A phenylalanine at the very end of the target chain marked the edge of this site, a stretch of β-strands rich in aromatic and aliphatic side chains. The target was acyloxyacyl hydrolase from Nitrospiria, possibly a single domain of it, and the binder was a 63-residue miniprotein with an N-terminal loop and two helices. All structures and outcomes here came from computational prediction, and none was tested experimentally.

Target sequence: MMVFQGPGHTKEIELISIGTRVGINSETLGIPPTEKEDFEQYDVFAVIGLPWSWEFPSGWEIRWRLNATAGALRAAGDTGFITELSPGLSFTKPSWNLTFDLGGGWAYLSDYKFGKQDIGGPFQIIGHGGLTYHLPWHVSIGWRFHHMSDATIYGTDNRGVDLHMLELSYRF

Starting binder: NYEPDRLSPSERRRHIRRFFELLRENLRRSDISSDLEGLARTVMSVITRLALQLAAERAREAA

Predicted structure:
């Protein structure tokens, strides 16, 4: 018999992890480019657990999370500040030491013109998905695909930025 | 490690306190160069130091 522990079970809002990320676009990896410049992003992030969760007898846990980041976005010799806020869902199987997550939200850029590439404006829409492996000593490592675009807010011809990111974090 | 490594509320507060204590220590040493990439490196250093301290504690407890 399945026991329901999902949305009706409210957890406290809590800091789940803090970490750092480094990202590069696909052209830097030799994959056909969608950007006009080589982008790099270096940031720190915090993952905040939200109250709504679902736990299954099988050991799977689904939880709403809020992701916040701050860092640098860099291309064409210029460096700009980027900050992000994105709600999302995590899917954790503790016996596998693994979390998959998806999220979407917003980014703000201090600079949005980098050499040949005009991202469009300071307000951007982000979407991302990641796979995180949990190591001993409260350390986690992860990979993330991160999409950023203005969703035509600033016009129809602006190019967004897609990054592959590596992550290192500490779990609380 | 998920179940054995879950923290009680008091343990969680202790781990958070230690993390930010180390972060503050590293920031006072000007580990941040003057750019945001330096902050990312500083956080990486803090994570590494905490992990090594926990590994040393567990090695001593097992002895």
């Amino acid at each position: 018999m399945m026991v329901f522990q999902g949305p009706g079970h409210t957890k406290e809002i809590e800091l789940i992890s803090i970490g750092t990320r480094v990202g590069i676009n696909s052209e830097t990896l030799g994959i056909p480019p969608t950007e006009k410049e080589d982008f790099e992003q270096y940031d720190v992030f915090a993952v905040i657990g939200l109250p709504w969760s679902w736990e299954f007898p099988s050991g799977w846990e689904i939880r709403w999370r809020l992701n916040a980041t701050a860092g640098a976005l860099r291309a064409a010799g210029d460096t700009g500040f980027i900050t992000e806020l994105s709600p999302g869902l995590s899917f954790t199987k503790p016996s596998w030491n693994l979390t998959f997550d998806l999220g979407g939200g917003w980014a703000y850029l201090s600079d949005y013109k980098f050499g040949k590439q005009d991202i469009g404006g300071p307000f951007q829409i982000i979407g991302h998905g990641g796979l995180t492996y949990h190591l001993p000593w409260h350390v986690s490592i992860g990979w993330r695909f991160h999409h950023m675009s203005d969703a035509t807010i600033y016009g129809t011809d602006n190019r967004g930025v897609d990054l592959h990111m590596l992550e290192l974090s500490y779990r609380f | 490690n998920y179940e054995p490594d879950r923290l009680s509320p008091s343990e969680r507060r202790r781990h958070i306190r230690r993390f930010f204590e180390l972060l503050r220590e590293n920031l006072r040493r000007s580990d941040i160069s003057s750019d945001l990439e330096g902050l990312a490196r500083t956080v990486m250093s803090v994570i590494t130091r905490l992990a090594l301290q926990l590994a040393a504690e567990r090695a001593r407890e097992a002895a």

The first step was N1S, at the tip of the binder's loop, where Asn1 had no steady target contact. Predicted binding was essentially unchanged. Ser1 rested against the target's Pro94, apparently to little effect, and the starting design remained the parent sequence.

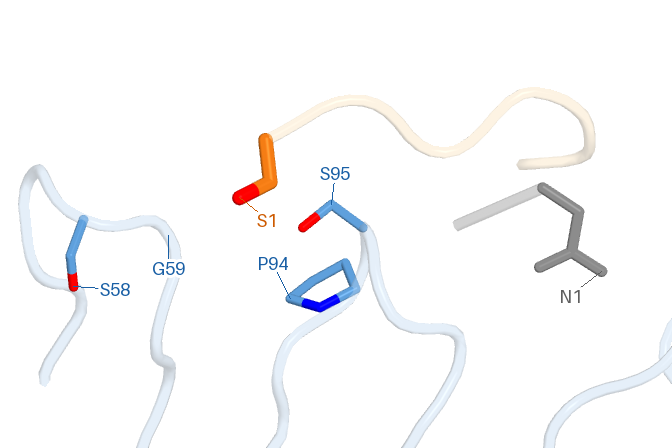
N1S near target Pro94 and Ser95, with the old binder overlaid on the new pose (old side chain gray, new orange, target blue). In every panel, a dashed line is a polar contact in that particular model; the text goes by what most predictions agree on, which may be fewer bonds.

L54K altered a leucine in the binder's second helix that lay against the target's Trp137 and His138. It was predicted to weaken binding greatly. The model could no longer place the binder reliably, probably because a charged lysine suited these rings less well than a nonpolar leucine.

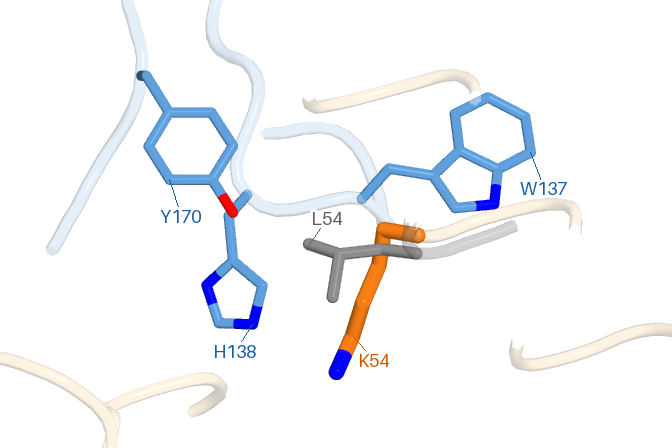
L54K beside target Trp137, His138 and Tyr170.

The next step combined D5S, I16M and V43P. Asp5 had grazed the target's His138, Ile16 had touched Leu15 and Phe172, and Val43 had covered Gly19 and Val44. By the model, this variant was far less likely to bind. The binder shifted: Met16 kept the same partners, Ser5 had none, and Pro43 only brushed Val44. Proline disrupts helical hydrogen bonding, making V43P the likeliest culprit, although it was not tested alone.

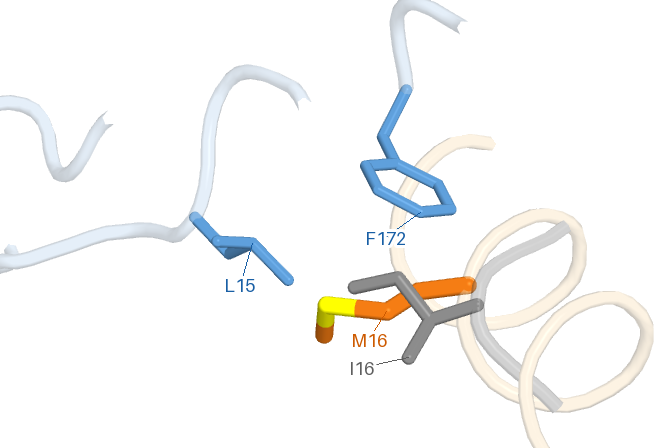
I16M with target Leu15 and Phe172.

E37I, M44A and L50A all fell in the second helix. Glu37 had touched the target's Tyr42 and formed a salt bridge with Arg74, Met44 had contacted Thr20 and Leu168, and Leu50 had met Tyr170. Predicted binding hardly moved, and the parent sequence stayed. Ile37 lay against Tyr42, Ala72 and Arg74, Ala44 barely reached its partners, and Ala50 still touched Tyr170. The original side chains may have been dispensable, or gains and losses may have cancelled.

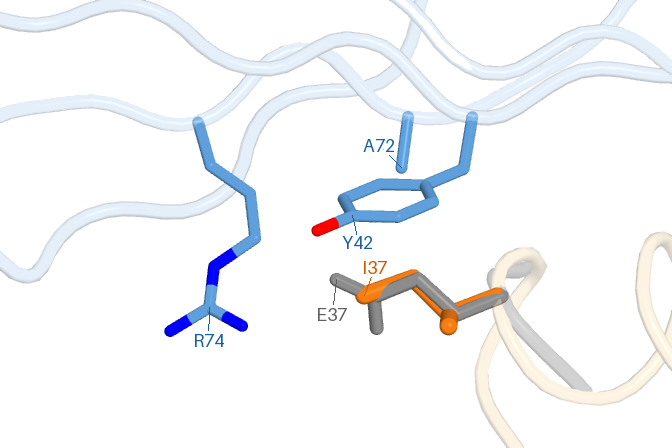
E37I among target Tyr42, Ala72 and Arg74.

L7P replaced a loop leucine that nestled against the target's His138 and Phe172. The mutation was predicted to impair binding. Pro7 lost His138 and only skimmed Phe172, suggesting that leucine's reach mattered.

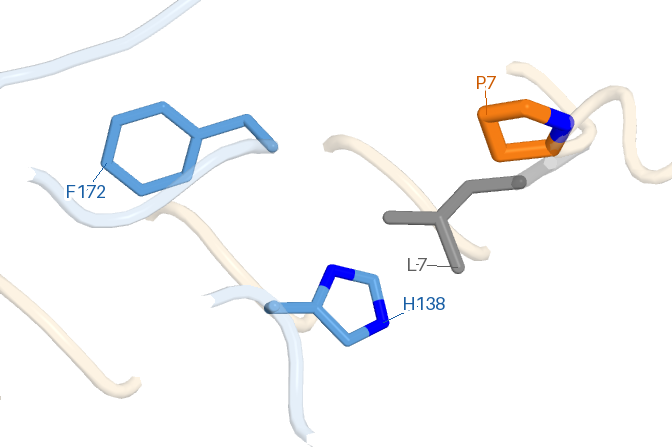
L7P near target His138 and Phe172.

R12M came in the binder's first helix. Arg12 had formed a salt bridge with the target's Glu14, hydrogen-bonded to the backbone of Leu15 and Phe172, and leaned on Phe172. Predicted binding weakened sharply. No dependable pose emerged, presumably because methionine offered neither the charge nor the hydrogen-bond donors of arginine.

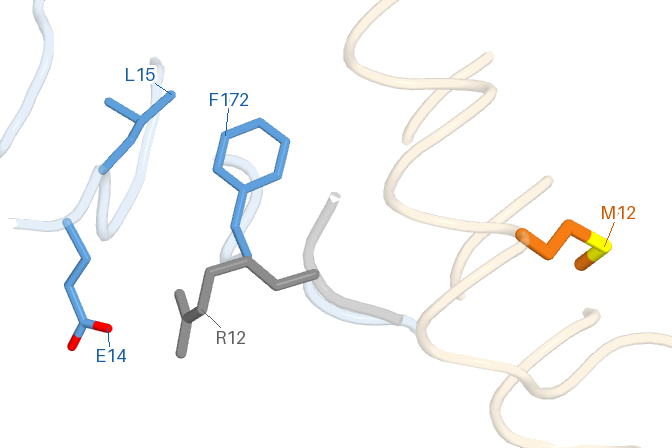
R12M overlaid on the earlier pose, with target Glu14, Leu15 and Phe172.

R58E reversed a charge late in the second helix, where Arg58 had scarcely reached the target's Trp137. This was predicted to improve binding, and the variant became the parent sequence. Glu58 hydrogen-bonded to Trp137, plausibly because a carboxylate can accept a bond from the indole NH, as arginine cannot.

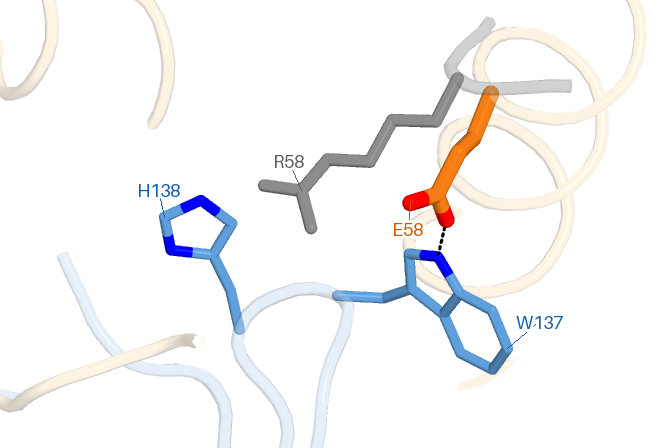
R58E beside target Trp137 and His138.

R12M was then made in the new parent sequence, where Arg12 still held the target's Glu14 and Phe172. The variant was much less likely to bind, by the model. Its placement was again uncertain, so Glu58 apparently could not make up for the missing arginine.

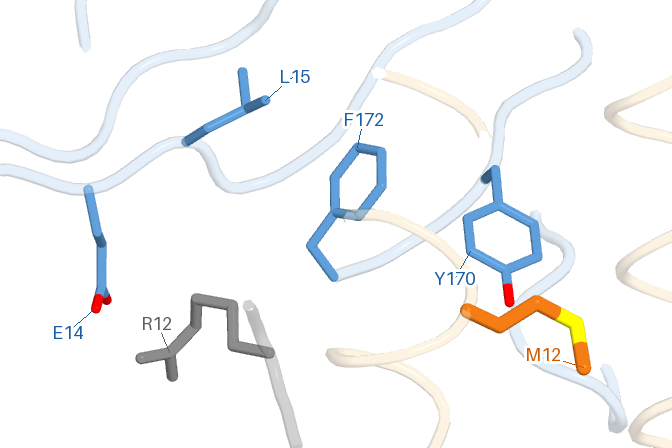
R12M on the earlier pose, with target Glu14, Leu15, Tyr170 and Phe172.

D5E, I47N and L54I followed together. Asp5 had no steady partner, Ile47 had sat on the target's Leu168, Ser169 and Tyr170, and Leu54 on Trp137 and His138. The set was predicted to impair binding severely. No reliable complex formed. A polar asparagine on a largely nonpolar patch was a plausible cause, but the different branching of Ile54 could also have contributed.

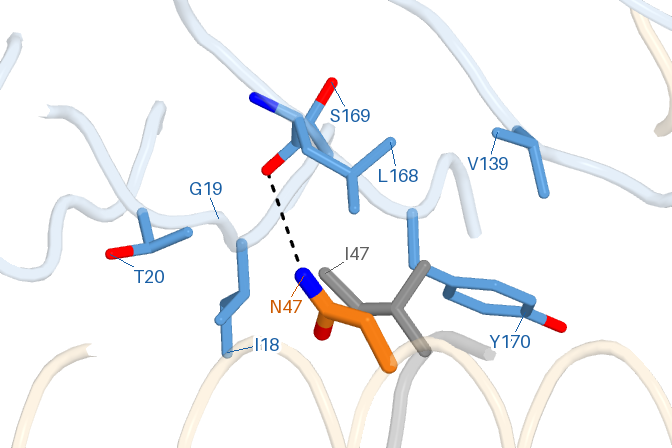
I47N near target Ile18, Leu168, Ser169 and Tyr170.

R12Y put an aromatic ring in place of the arginine that engaged the target's Glu14 and Phe172. The model predicted much weaker binding. It found no convincing pose, suggesting that a ring and hydroxyl could not substitute for a long, positively charged side chain.

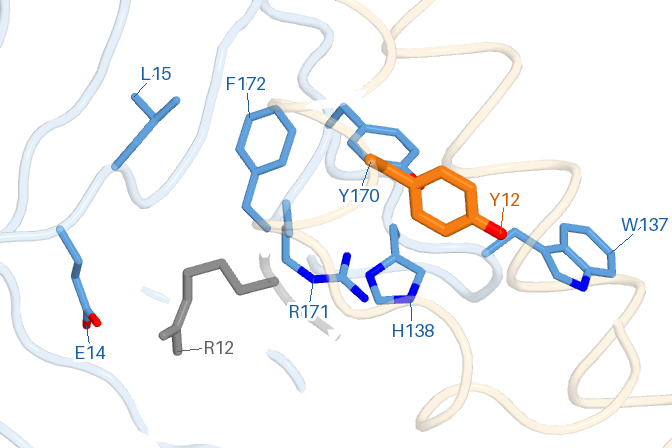
R12Y overlaid on the earlier pose, near target Glu14, Tyr170 and Phe172.

Another step brought A40S, M44A and Q53E. Ala40 had hydrogen-bonded through its backbone to the target's Thr20, Met44 had touched Thr20 and Leu168, and Gln53 had no steady contact. Together they were predicted to strengthen binding, and all were carried forward. Ser40 kept the backbone bond and added a side-chain bond to Thr20, while Ala44 made only glancing contact and Glu53 stayed free. The serine hydroxyl offered a reasonable explanation, but no variant isolated it.

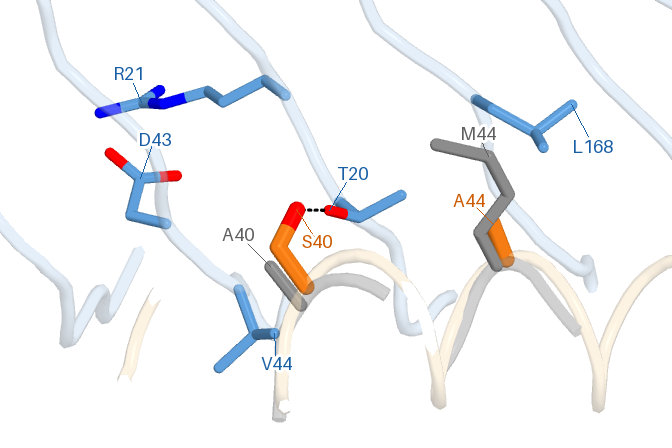
A40S and M44A near target Thr20, Val44 and Leu168.

N1S returned in this parent sequence, with Asn1 still lacking a steady partner. The prediction for binding stayed about level, and the mutation was not kept. Ser1 just brushed the target's Asn97, probably too lightly to matter.

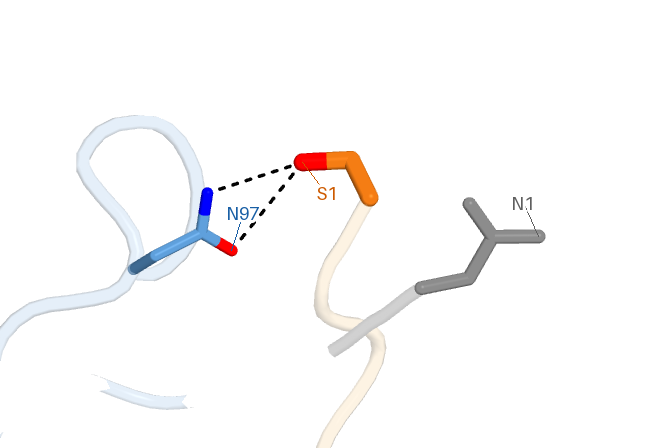
N1S beside target Asn97.

N1S was next joined by D5E and L36A. Neither loop residue had a steady contact, whereas Leu36 had covered the target's Gly71, Ala72 and Phe81. The variant was about as likely to bind, by the model, and the parent sequence stood. Ser1 and Glu5 remained free, Ala36 lost Phe81, and Ser40 lost its backbone bond to Thr20. This end of the helix seemed to tolerate some loosening.

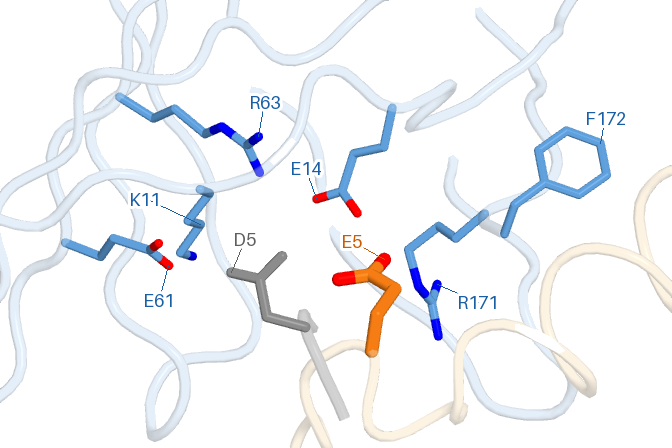
D5E with target Glu14, Glu61, Arg63 and Arg171 nearby.

D5H swapped the unengaged Asp5 for histidine. No real change in binding was predicted, so Asp5 stayed. His5 found no steady partner either, which probably explained the indifference.

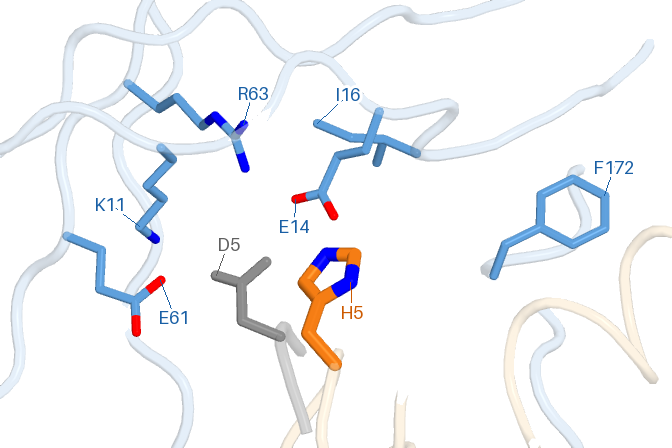
D5H near target Lys11, Glu14, Glu61 and Phe172.

R12Q, A51N and E58Q were made together. Arg12 had held the target's Glu14, Leu15 and Phe172, Ala51 had grazed Trp137 and Val139, and Glu58 had bonded to Trp137. By the model, binding became far less likely. The binder had no trustworthy placement. Losing Arg12 could have sufficed, given the earlier substitutions, so little could be concluded about the other mutations.

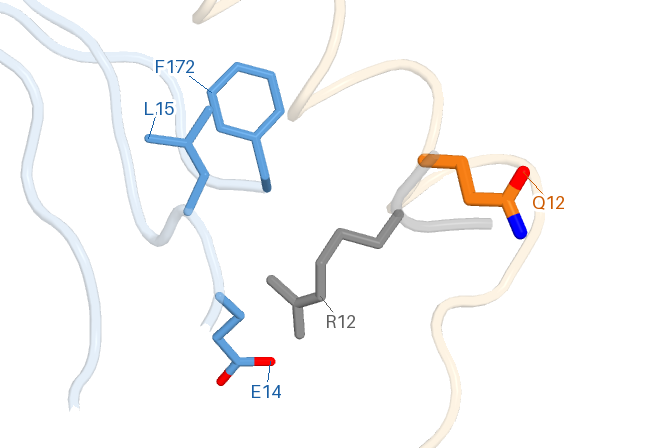
R12Q on the earlier pose, with target Glu14, Leu15 and Phe172.

I47A shortened the isoleucine that spanned the target's Leu168, Ser169 and Tyr170. It was predicted to weaken binding drastically. Ala47 retained only Tyr170. Along with the variant containing Asn47, this suggested a need for nonpolar bulk here.

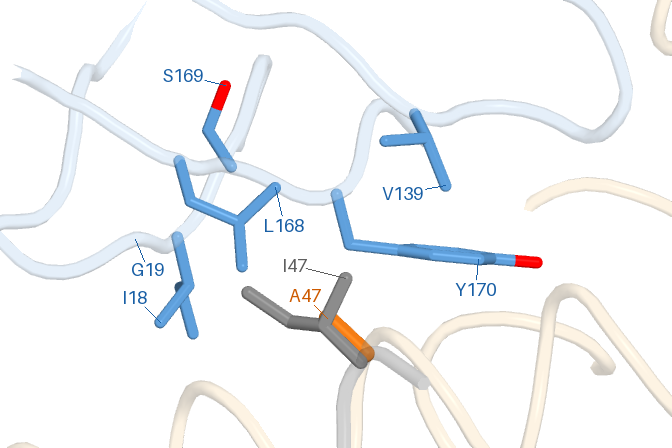
I47A near target Val139, Leu168, Ser169 and Tyr170.

P4D replaced a loop proline that had no steady target contact. The variant was more likely to bind, by the model, and became the parent sequence. Asp4 found no partner itself, but Asn1 now lay against the target's Asn97 and His134 and hydrogen-bonded to the His134 backbone. Removing proline's constraint may have let the loop settle onto the target.

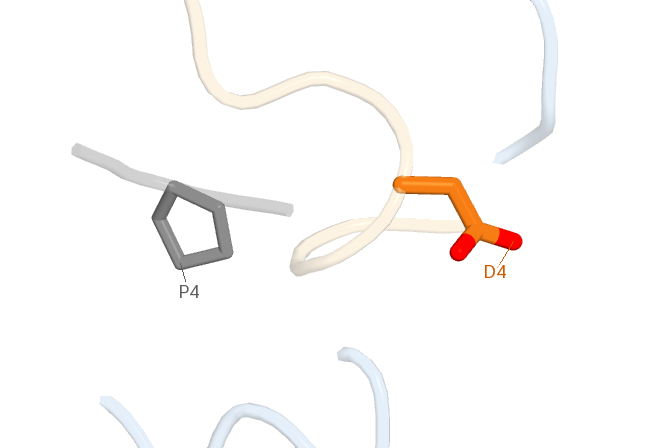
P4D, with the old binder overlaid on the new pose and no target residue close enough to draw.

This was the best design overall, carrying P4D, A40S, M44A, Q53E and R58E, and it was predicted to bind far better than the start. In its confidently modelled interface, the binder's loop also formed salt bridges, from Asp5 to the target's Arg171 and from Arg6 to Glu61.

Final binder: NYEDDRLSPSERRRHIRRFFELLRENLRRSDISSDLEGLSRTVASVITRLALELAAEEAREAA

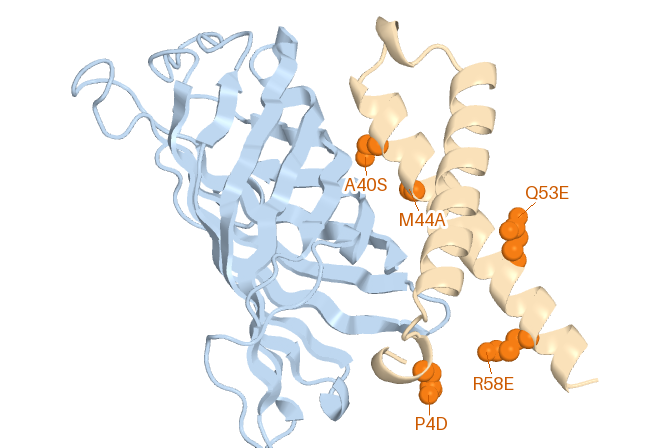
The final complex, with the target pale blue, the binder pale orange and the mutated side chains as orange spheres.

On this target, the predictions favored a binder with arginine at position 12, pairing with the target's Glu14 and bonding to the Phe172 backbone. They favored substantial nonpolar side chains at the main packing positions: Ile47 over the target's Leu168 to Tyr170, Leu54 against Trp137 and His138, and Leu7 against His138 and Phe172. They also favored Glu58 as a hydrogen-bond partner for Trp137, aspartate over proline at position 4 and, less certainly, Ser40 facing Thr20. Binder positions 36, 37, 44 and 50 looked more forgiving, though they were changed only in combinations. The things to avoid were replacing Arg12, shrinking Ile47, putting lysine at position 54, and introducing proline at position 7 or, probably, within the helix at position 43.